Mutating a nanobody against an Actinomycetes tautomerase-like protein

The target, a tautomerase-like protein from Actinomycetes or possibly one domain of it: MPTITIDTPAPRPARRRAIAVRLTRWFADRGVDPAHVVIRFVDTGADTVFTGAVPVDALVRDADALPFASVTCCVGPDRDEWFRADLADEIAAALRVTEQTPFVHLEFRPTAPSLVYFARRGRLVRADQPGSPQKQGNQNR

The starting nanobody, numbered sequentially rather than by an antibody scheme: QVQLQESGGGLVQAGGSLRLSCAVSGIIASDFFMYWYRQAPGKQRELVAIIATNGGTDYADSAKGRFTISRDNTKNTVYLQMDNLKPEDTAVYYCNALGPGKDYWGQGTQVTVSS

Structure prediction before any mutation:
Amino acid sequence: MPTITIDTPAPRPARRRAIAVRLTRWFADRGVDPAHVVIRFVDTGADTVFTGAVPVDALVRDADALPFASVTCCVGPDRDEWFRADLADEIAAALRVTEQTPFVHLEFRPTAPSLVYFARRGRLVRADQPGSPQKQGNQNR
Amino acid sequence: QVQLQESGGGLVQAGGSLRLSCAVSGIIASDFFMYWYRQAPGKQRELVAIIATNGGTDYADSAKGRFTISRDNTKNTVYLQMDNLKPEDTAVYYCNALGPGKDYWGQGTQVTVSS
Repeated sequence: MPTITIDTPAPRPARRRAIAVRLTRWFADRGVDPAHVVIRFVDTGADTVFTGAVPVDALVRDADALPFASVTCCVGPDRDEWFRADLADEIAAALRVTEQTPFVHLEFRPTAPSLVYFARRGRLVRADQPGSPQKQGNQNR
Repeated sequence: QVQLQESGGGLVQAGGSLRLSCAVSGIIASDFFMYWYRQAPGKQRELVAIIATNGGTDYADSAKGRFTISRDNTKNTVYLQMDNLKPEDTAVYYCNALGPGKDYWGQGTQVTVSS
């Protein structure tokens, strides 16, 4: 169950929807159930993210470009480096990262399906529990 | 063999209504995220509406309050009710079914809204 958390100054709702749909389709094309893709935006203001002891918002030069992003990708530990590189490229494209974007940070956190719980019929259950073959790695309801 | 067949497009005056249908065969529509997309001449294809496997819906800002996506599981058909149509709604409308490793598209139906 992939989870992508995007810490950035909040895009407008239409922009957030476009990014979420794009990334969800990217995962679906690679065999992930769209219902198992979680895209979360965290509205991240001034003086919240620092690099080199400088707030990243102070590095912004172009008000029309993506100012900055800090991205955390929780994906299954069985994903290889080619998958991660392709996902990083897709996220950069979806966020419209350009040469004018002074700071983008993306971190992959391998997360086994057995470490992910979701609500089913009012109970939290493991993502790898059956309603489907538990043997498909990160495919769960 | 999977087929998504759109119908119900046509010419309508501004302020009018149309109901698009997407007849689905070869798969069960409720197992898929079902989308309506549209593409106007010279523009990129854009999302219009979504109906999730659990029946939850969402809409692009341009469609909110005017368009309604729905699904009839007994007919395996997805609908887009379009009300208060505007000339800027003129486009080819596509039905799309998205699942794990599966991405099916219809051939599209033309909607033309005259001023």

The site ran from a target helix bearing R17, V21, R25, A28, D29 and R30, through the G31 to D33 loop, to P34 and A35. The nanobody's framework and CDR2 surrounded R17, CDR1 covered P34 and A35, and CDR3 followed the helix end into the loop. All structures and binding changes here were computed, not measured in the lab. Each trial mutated the baseline, the best nanobody up to that point.

In trial 1, Y35->L + P100->L was predicted to bind far worse. Y35 in CDR1 had only grazed target R25, while P100 in CDR3 had lain against target G31, V32 and D33. The variant could not be placed reliably; losing proline's rigidity is one possible cause.

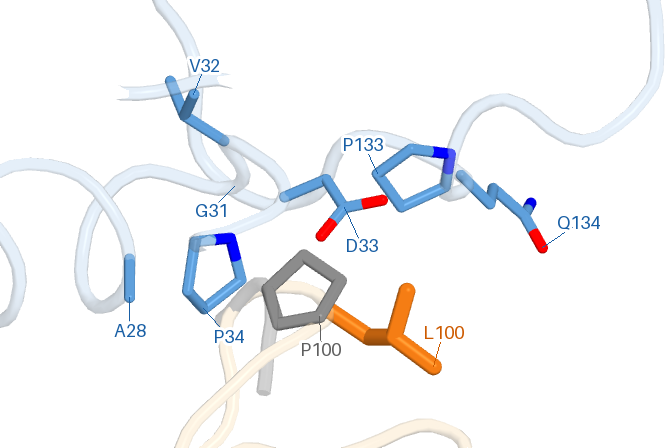
P100->L near target G31 to P34, with the old side chain gray, the new one orange and target residues blue. Each close-up shows one of several predicted models, with close polar atoms joined by dashes; only those that persist from model to model count as bonds in the text.

Trial 2, I28->T + I50->L + G101->R, improved the modelled interface and became the baseline. Binder position 28 made no lasting contact either way, and position 50 lost its light touch on target V21. R101 kept glycine's backbone hydrogen bond to target A28, added one to the backbone of target R30, and rested against R30 and G31. Arginine suits the exposed carbonyls at a helix end, making it the likeliest contributor, though it was not tested alone.

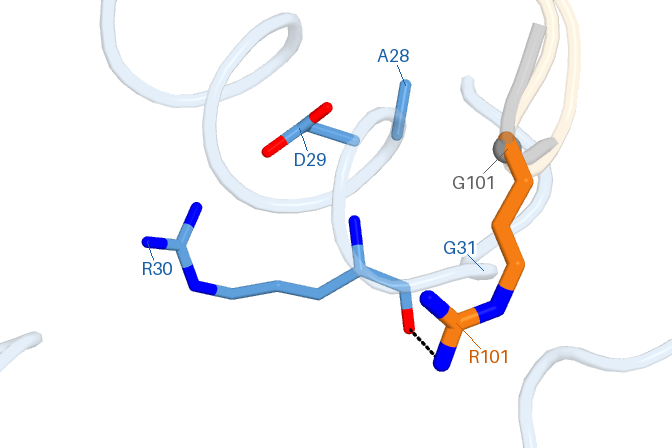
G101->R beside target A28, D29, R30 and G31.

L98->F, in trial 3, was predicted to be severely damaging. This CDR3 leucine had nestled against target R25, A28 and P34. Phenylalanine left the pose uncertain, suggesting that a flat ring fitted that space poorly.

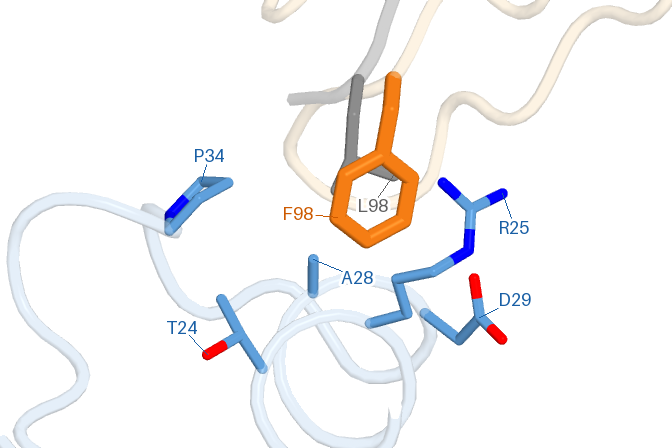
L98->F among target R25, A28 and P34.

Trial 4 made D103->N, which was expected to help and was carried forward. In CDR3, a salt bridge to target R25 became a hydrogen bond. Target D29 lay nearby, so a neutral amide may have engaged the arginine without bringing two acids together.

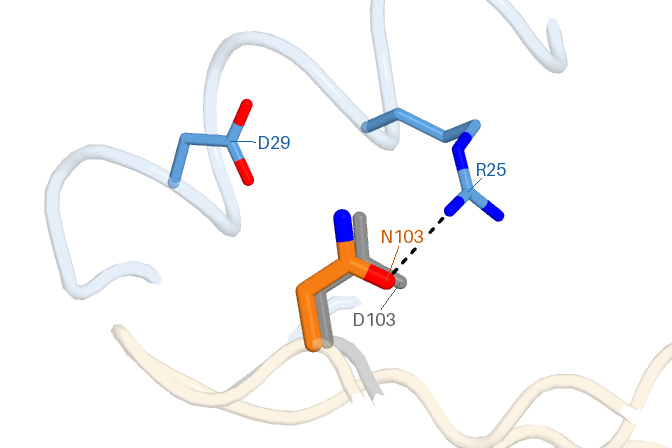
D103->N with target R25 and D29.

With F33->W in trial 5, the modelled interface deteriorated sharply. Tryptophan sat on target P34 and A35 just as phenylalanine had, so the contacts did not explain the loss, although the larger ring may have fitted less well.

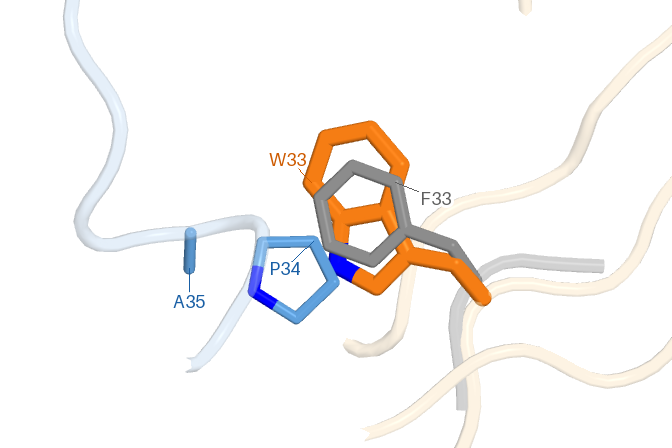
F33->W against target P34 and A35.

Trial 6 combined L50->W + D58->Q + Y59->D in CDR2 and was computed to be highly unfavorable. D58 had formed a salt bridge with target R17, and Y59 a backbone hydrogen bond to it. No dependable pose emerged, perhaps from losing that charge pair or crowding target V21 with tryptophan.

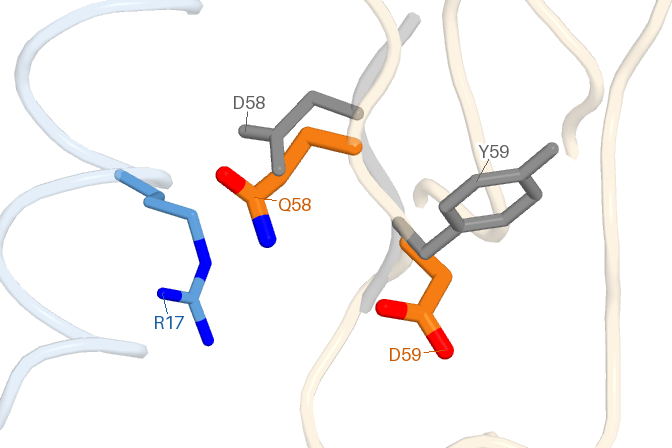
D58->Q and Y59->D around target R17.

Y35->K alone, trial 7, was expected to hurt badly. The tyrosine had only skimmed target V21 and R25, yet the lysine variant found no settled position. The ring may have supported neighboring binder residues, and a positive charge near R25 was probably unwelcome.

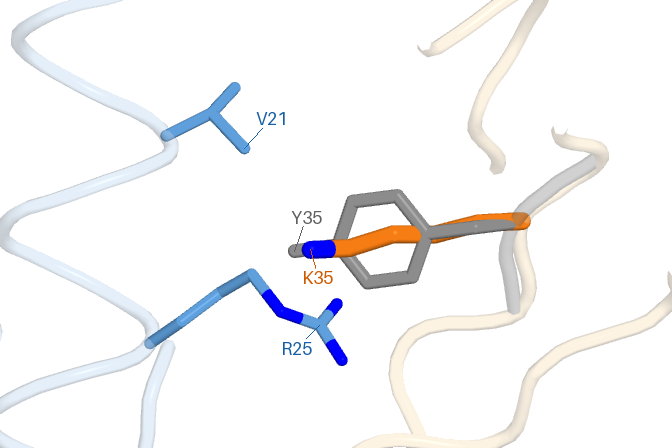
Y35->K near target V21 and R25, overlaid on the baseline pose.

In trial 8, A29->V + L50->I + N103->D was predicted to bind worse. Binder position 29 stayed clear of the target, and position 50 still brushed target V21. Position 103 regained its salt bridge to target R25, reversing trial 4, which probably accounted for the decline.

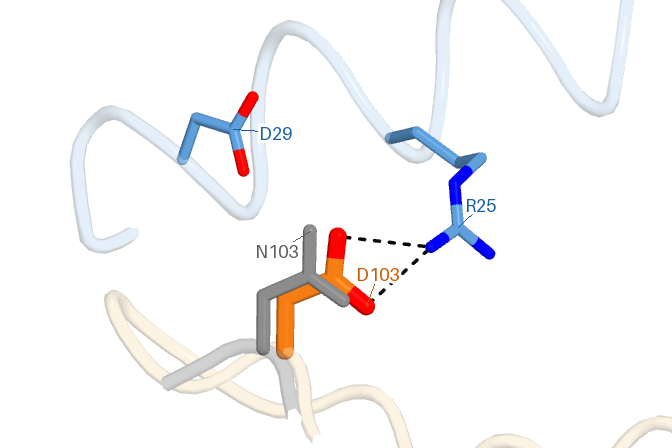
N103->D beside target R25 and D29.

F33->P + T53->N + P100->A made the modelled interface deteriorate steeply in trial 9, leaving no trustworthy pose. T53 had been marginal to target A35, but F33 and P100 had together covered target G31 to A35. Shrinking both plausibly removed much of that nonpolar contact.

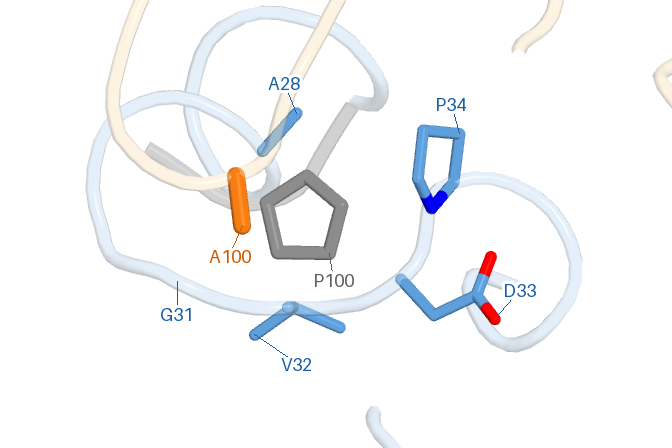
P100->A by target G31 to P34, overlaid on the baseline pose.

Trial 10, Y59->R + N103->D, was computed to be unfavorable. Position 59 lost its backbone hydrogen bond and only just reached target R17, a poor neighbor for another arginine. Aspartate again paired with target R25, and either change could have contributed.

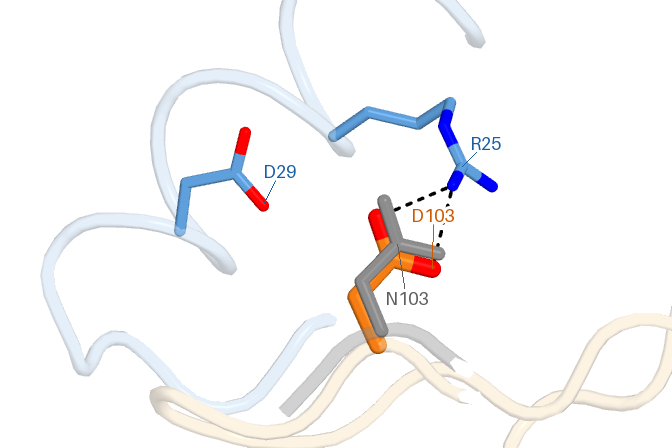
N103->D facing target R25 and D29.

For trial 11, L98->W + P100->E was predicted to be very damaging. The binder's placement became unreliable. Tryptophan probably overfilled leucine's space by target R25, A28 and P34, while glutamate replaced a rigid ring with an acid near target D33.

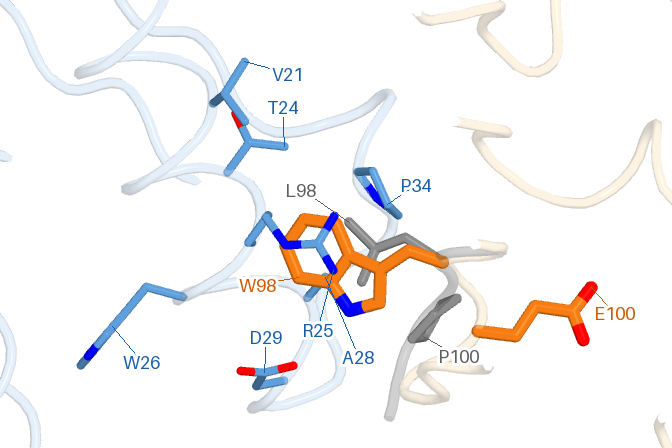
L98->W and P100->E near target R25, A28 and P34, overlaid on the baseline pose.

L50->M + Y59->Q + L98->K, trial 12, was predicted to bind much worse. With no credible pose, the old contacts with target V21, R17 and R25 could not be followed. Lysine was the obvious suspect, putting positive charge where leucine had lain against R25.

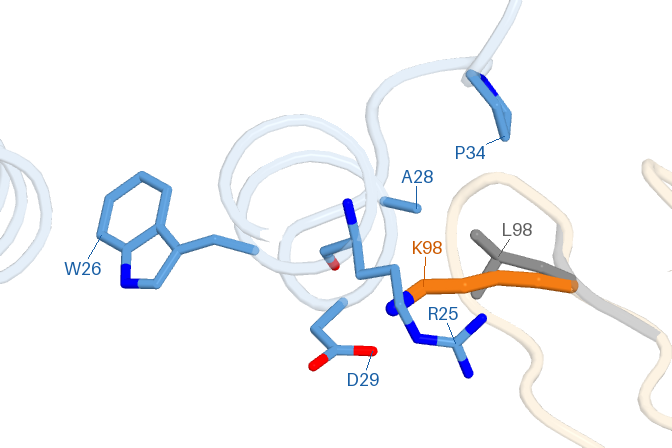
L98->K near target R25, A28 and P34, overlaid on the baseline pose.

Trial 13 paired F33->D + Y59->F and was expected to hurt greatly. The pose was again unresolved. Phenylalanine could in principle preserve position 59's backbone bond to target R17, so suspicion fell on aspartate, a poor cover for nonpolar target P34 and A35.

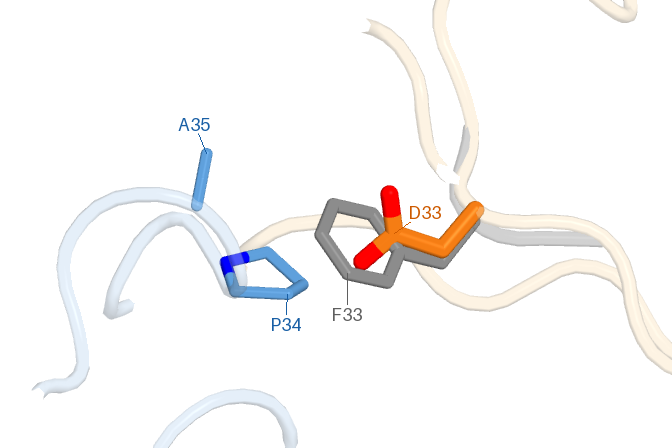
F33->D by target P34 and A35, overlaid on the baseline pose.

In trial 14, A29->V + N54->S was predicted to be advantageous and became the baseline. Neither position, in CDR1 and CDR2 respectively, held a steady target contact before or after, and L98 lost touch with target P34. The contacts did not explain the gain; an effect on loop shape was possible.

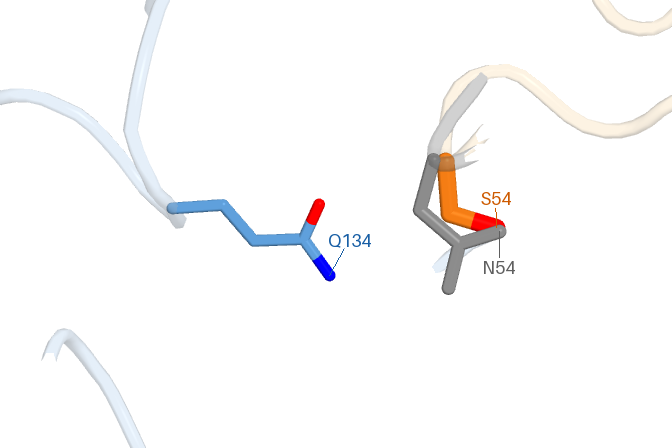
N54->S shown with target Q134.

L98->V was computed to be strongly unfavorable in trial 15, and the complex became ill-defined. Valine probably fell short of target R25 and A28, which leucine had reached. Since phenylalanine also fared badly, this position seemed to need a particular shape as well as hydrophobicity.

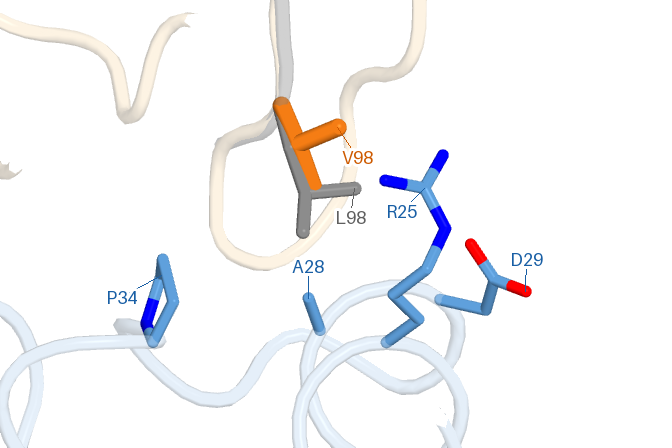
L98->V near target R25, A28 and P34, overlaid on the baseline pose.

Trial 16, F33->M + N96->T, was predicted to bind far worse and gave no convincing pose. Methionine lacked the flat face that had covered target P34 and A35, and threonine may have been too short to keep N96's hydrogen bond to target R25.

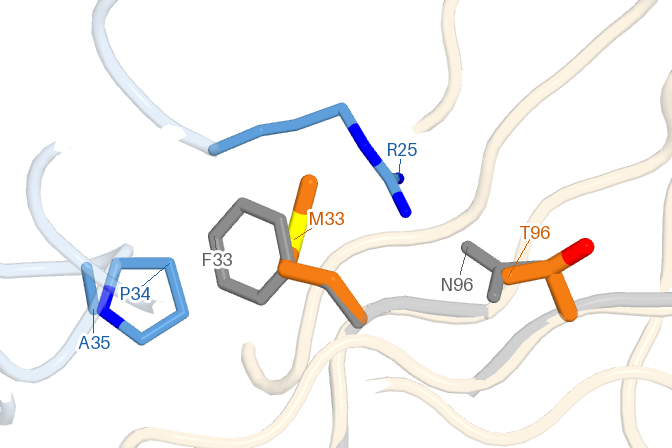
F33->M and N96->T with target R25, P34 and A35, overlaid on the baseline pose.

Under Y59->N + P100->G + N103->H, in trial 17, the modelled interface deteriorated drastically and the pose was uncertain. The old residues had engaged target R17, G31 to P34, and R25, respectively. Glycine likely loosened CDR3, but the effects could not be separated.

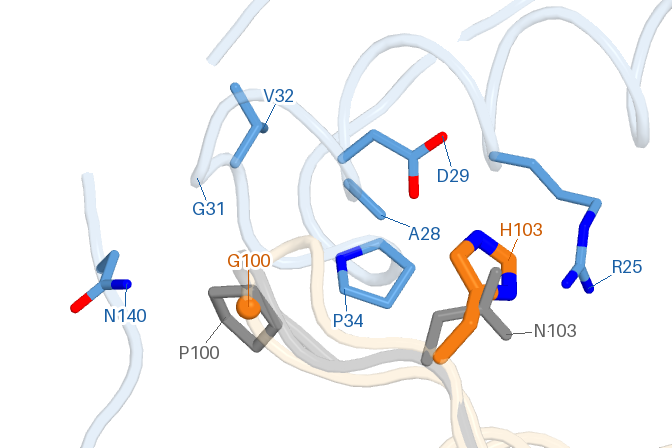
P100->G and N103->H near target R25, G31, V32 and P34, overlaid on the baseline pose.

In trial 18, L50->I + R101->G + N103->D was predicted to be heavily damaging. Position 50 still skimmed target V21, and L98 regained target P34. Glycine kept the backbone bond to target A28 but lost R30 and G31, while D103 paired with target R25 close to the like-charged D29. The drop exceeded that of trial 8, consistent with R101 mattering.

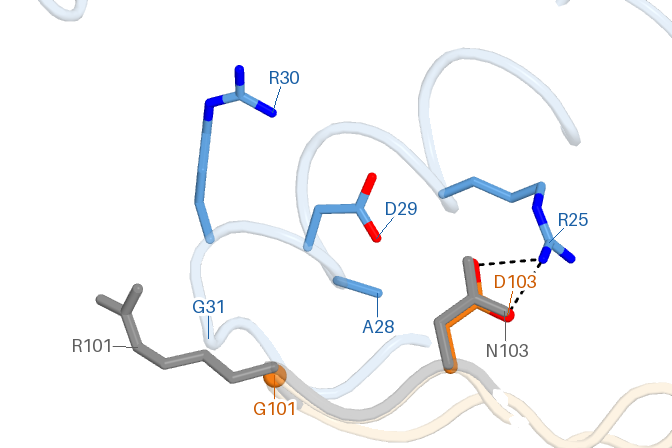
R101->G and N103->D along target R25 and A28 to G31.

The best design overall came from trial 14. It carried I28->T + A29->V + I50->L + N54->S + G101->R + D103->N and was predicted to bind far better than the start, with a confidently modelled interface.

Its sequence: QVQLQESGGGLVQAGGSLRLSCAVSGITVSDFFMYWYRQAPGKQRELVALIATSGGTDYADSAKGRFTISRDNTKNTVYLQMDNLKPEDTAVYYCNALGPRKNYWGQGTQVTVSS

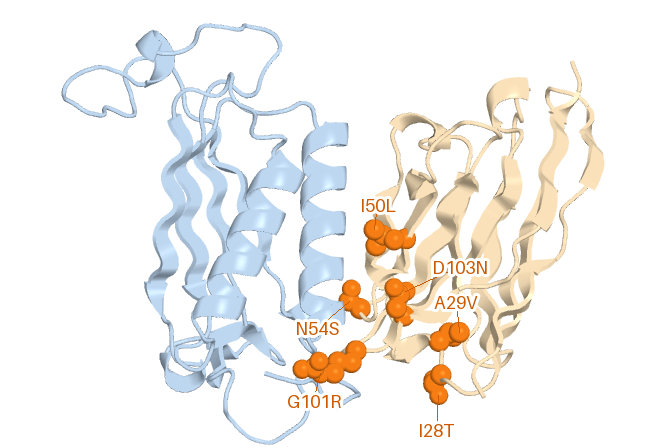
The final complex, target pale blue and binder pale orange, with side chains that differ from the start as orange spheres.

For this target, the predictions favor a close-fitting nonpolar core: phenylalanine at binder position 33 over target P34 and A35, leucine at 98 against target R25 and A28, and proline at 100 along the target loop. They favor neutral amides at 96 and 103 for target R25, and arginine at 101 for target R30 and G31. Around target R17, the best model retained binder L47, the acids D58 and D61, and Y59's backbone bond, although none was tested alone.

The predictions argue against resizing or adding charge to the core, placing lysine at binder position 35, and putting an acid at 103, where even a salt bridge was computed to be less favorable than a neutral hydrogen bond.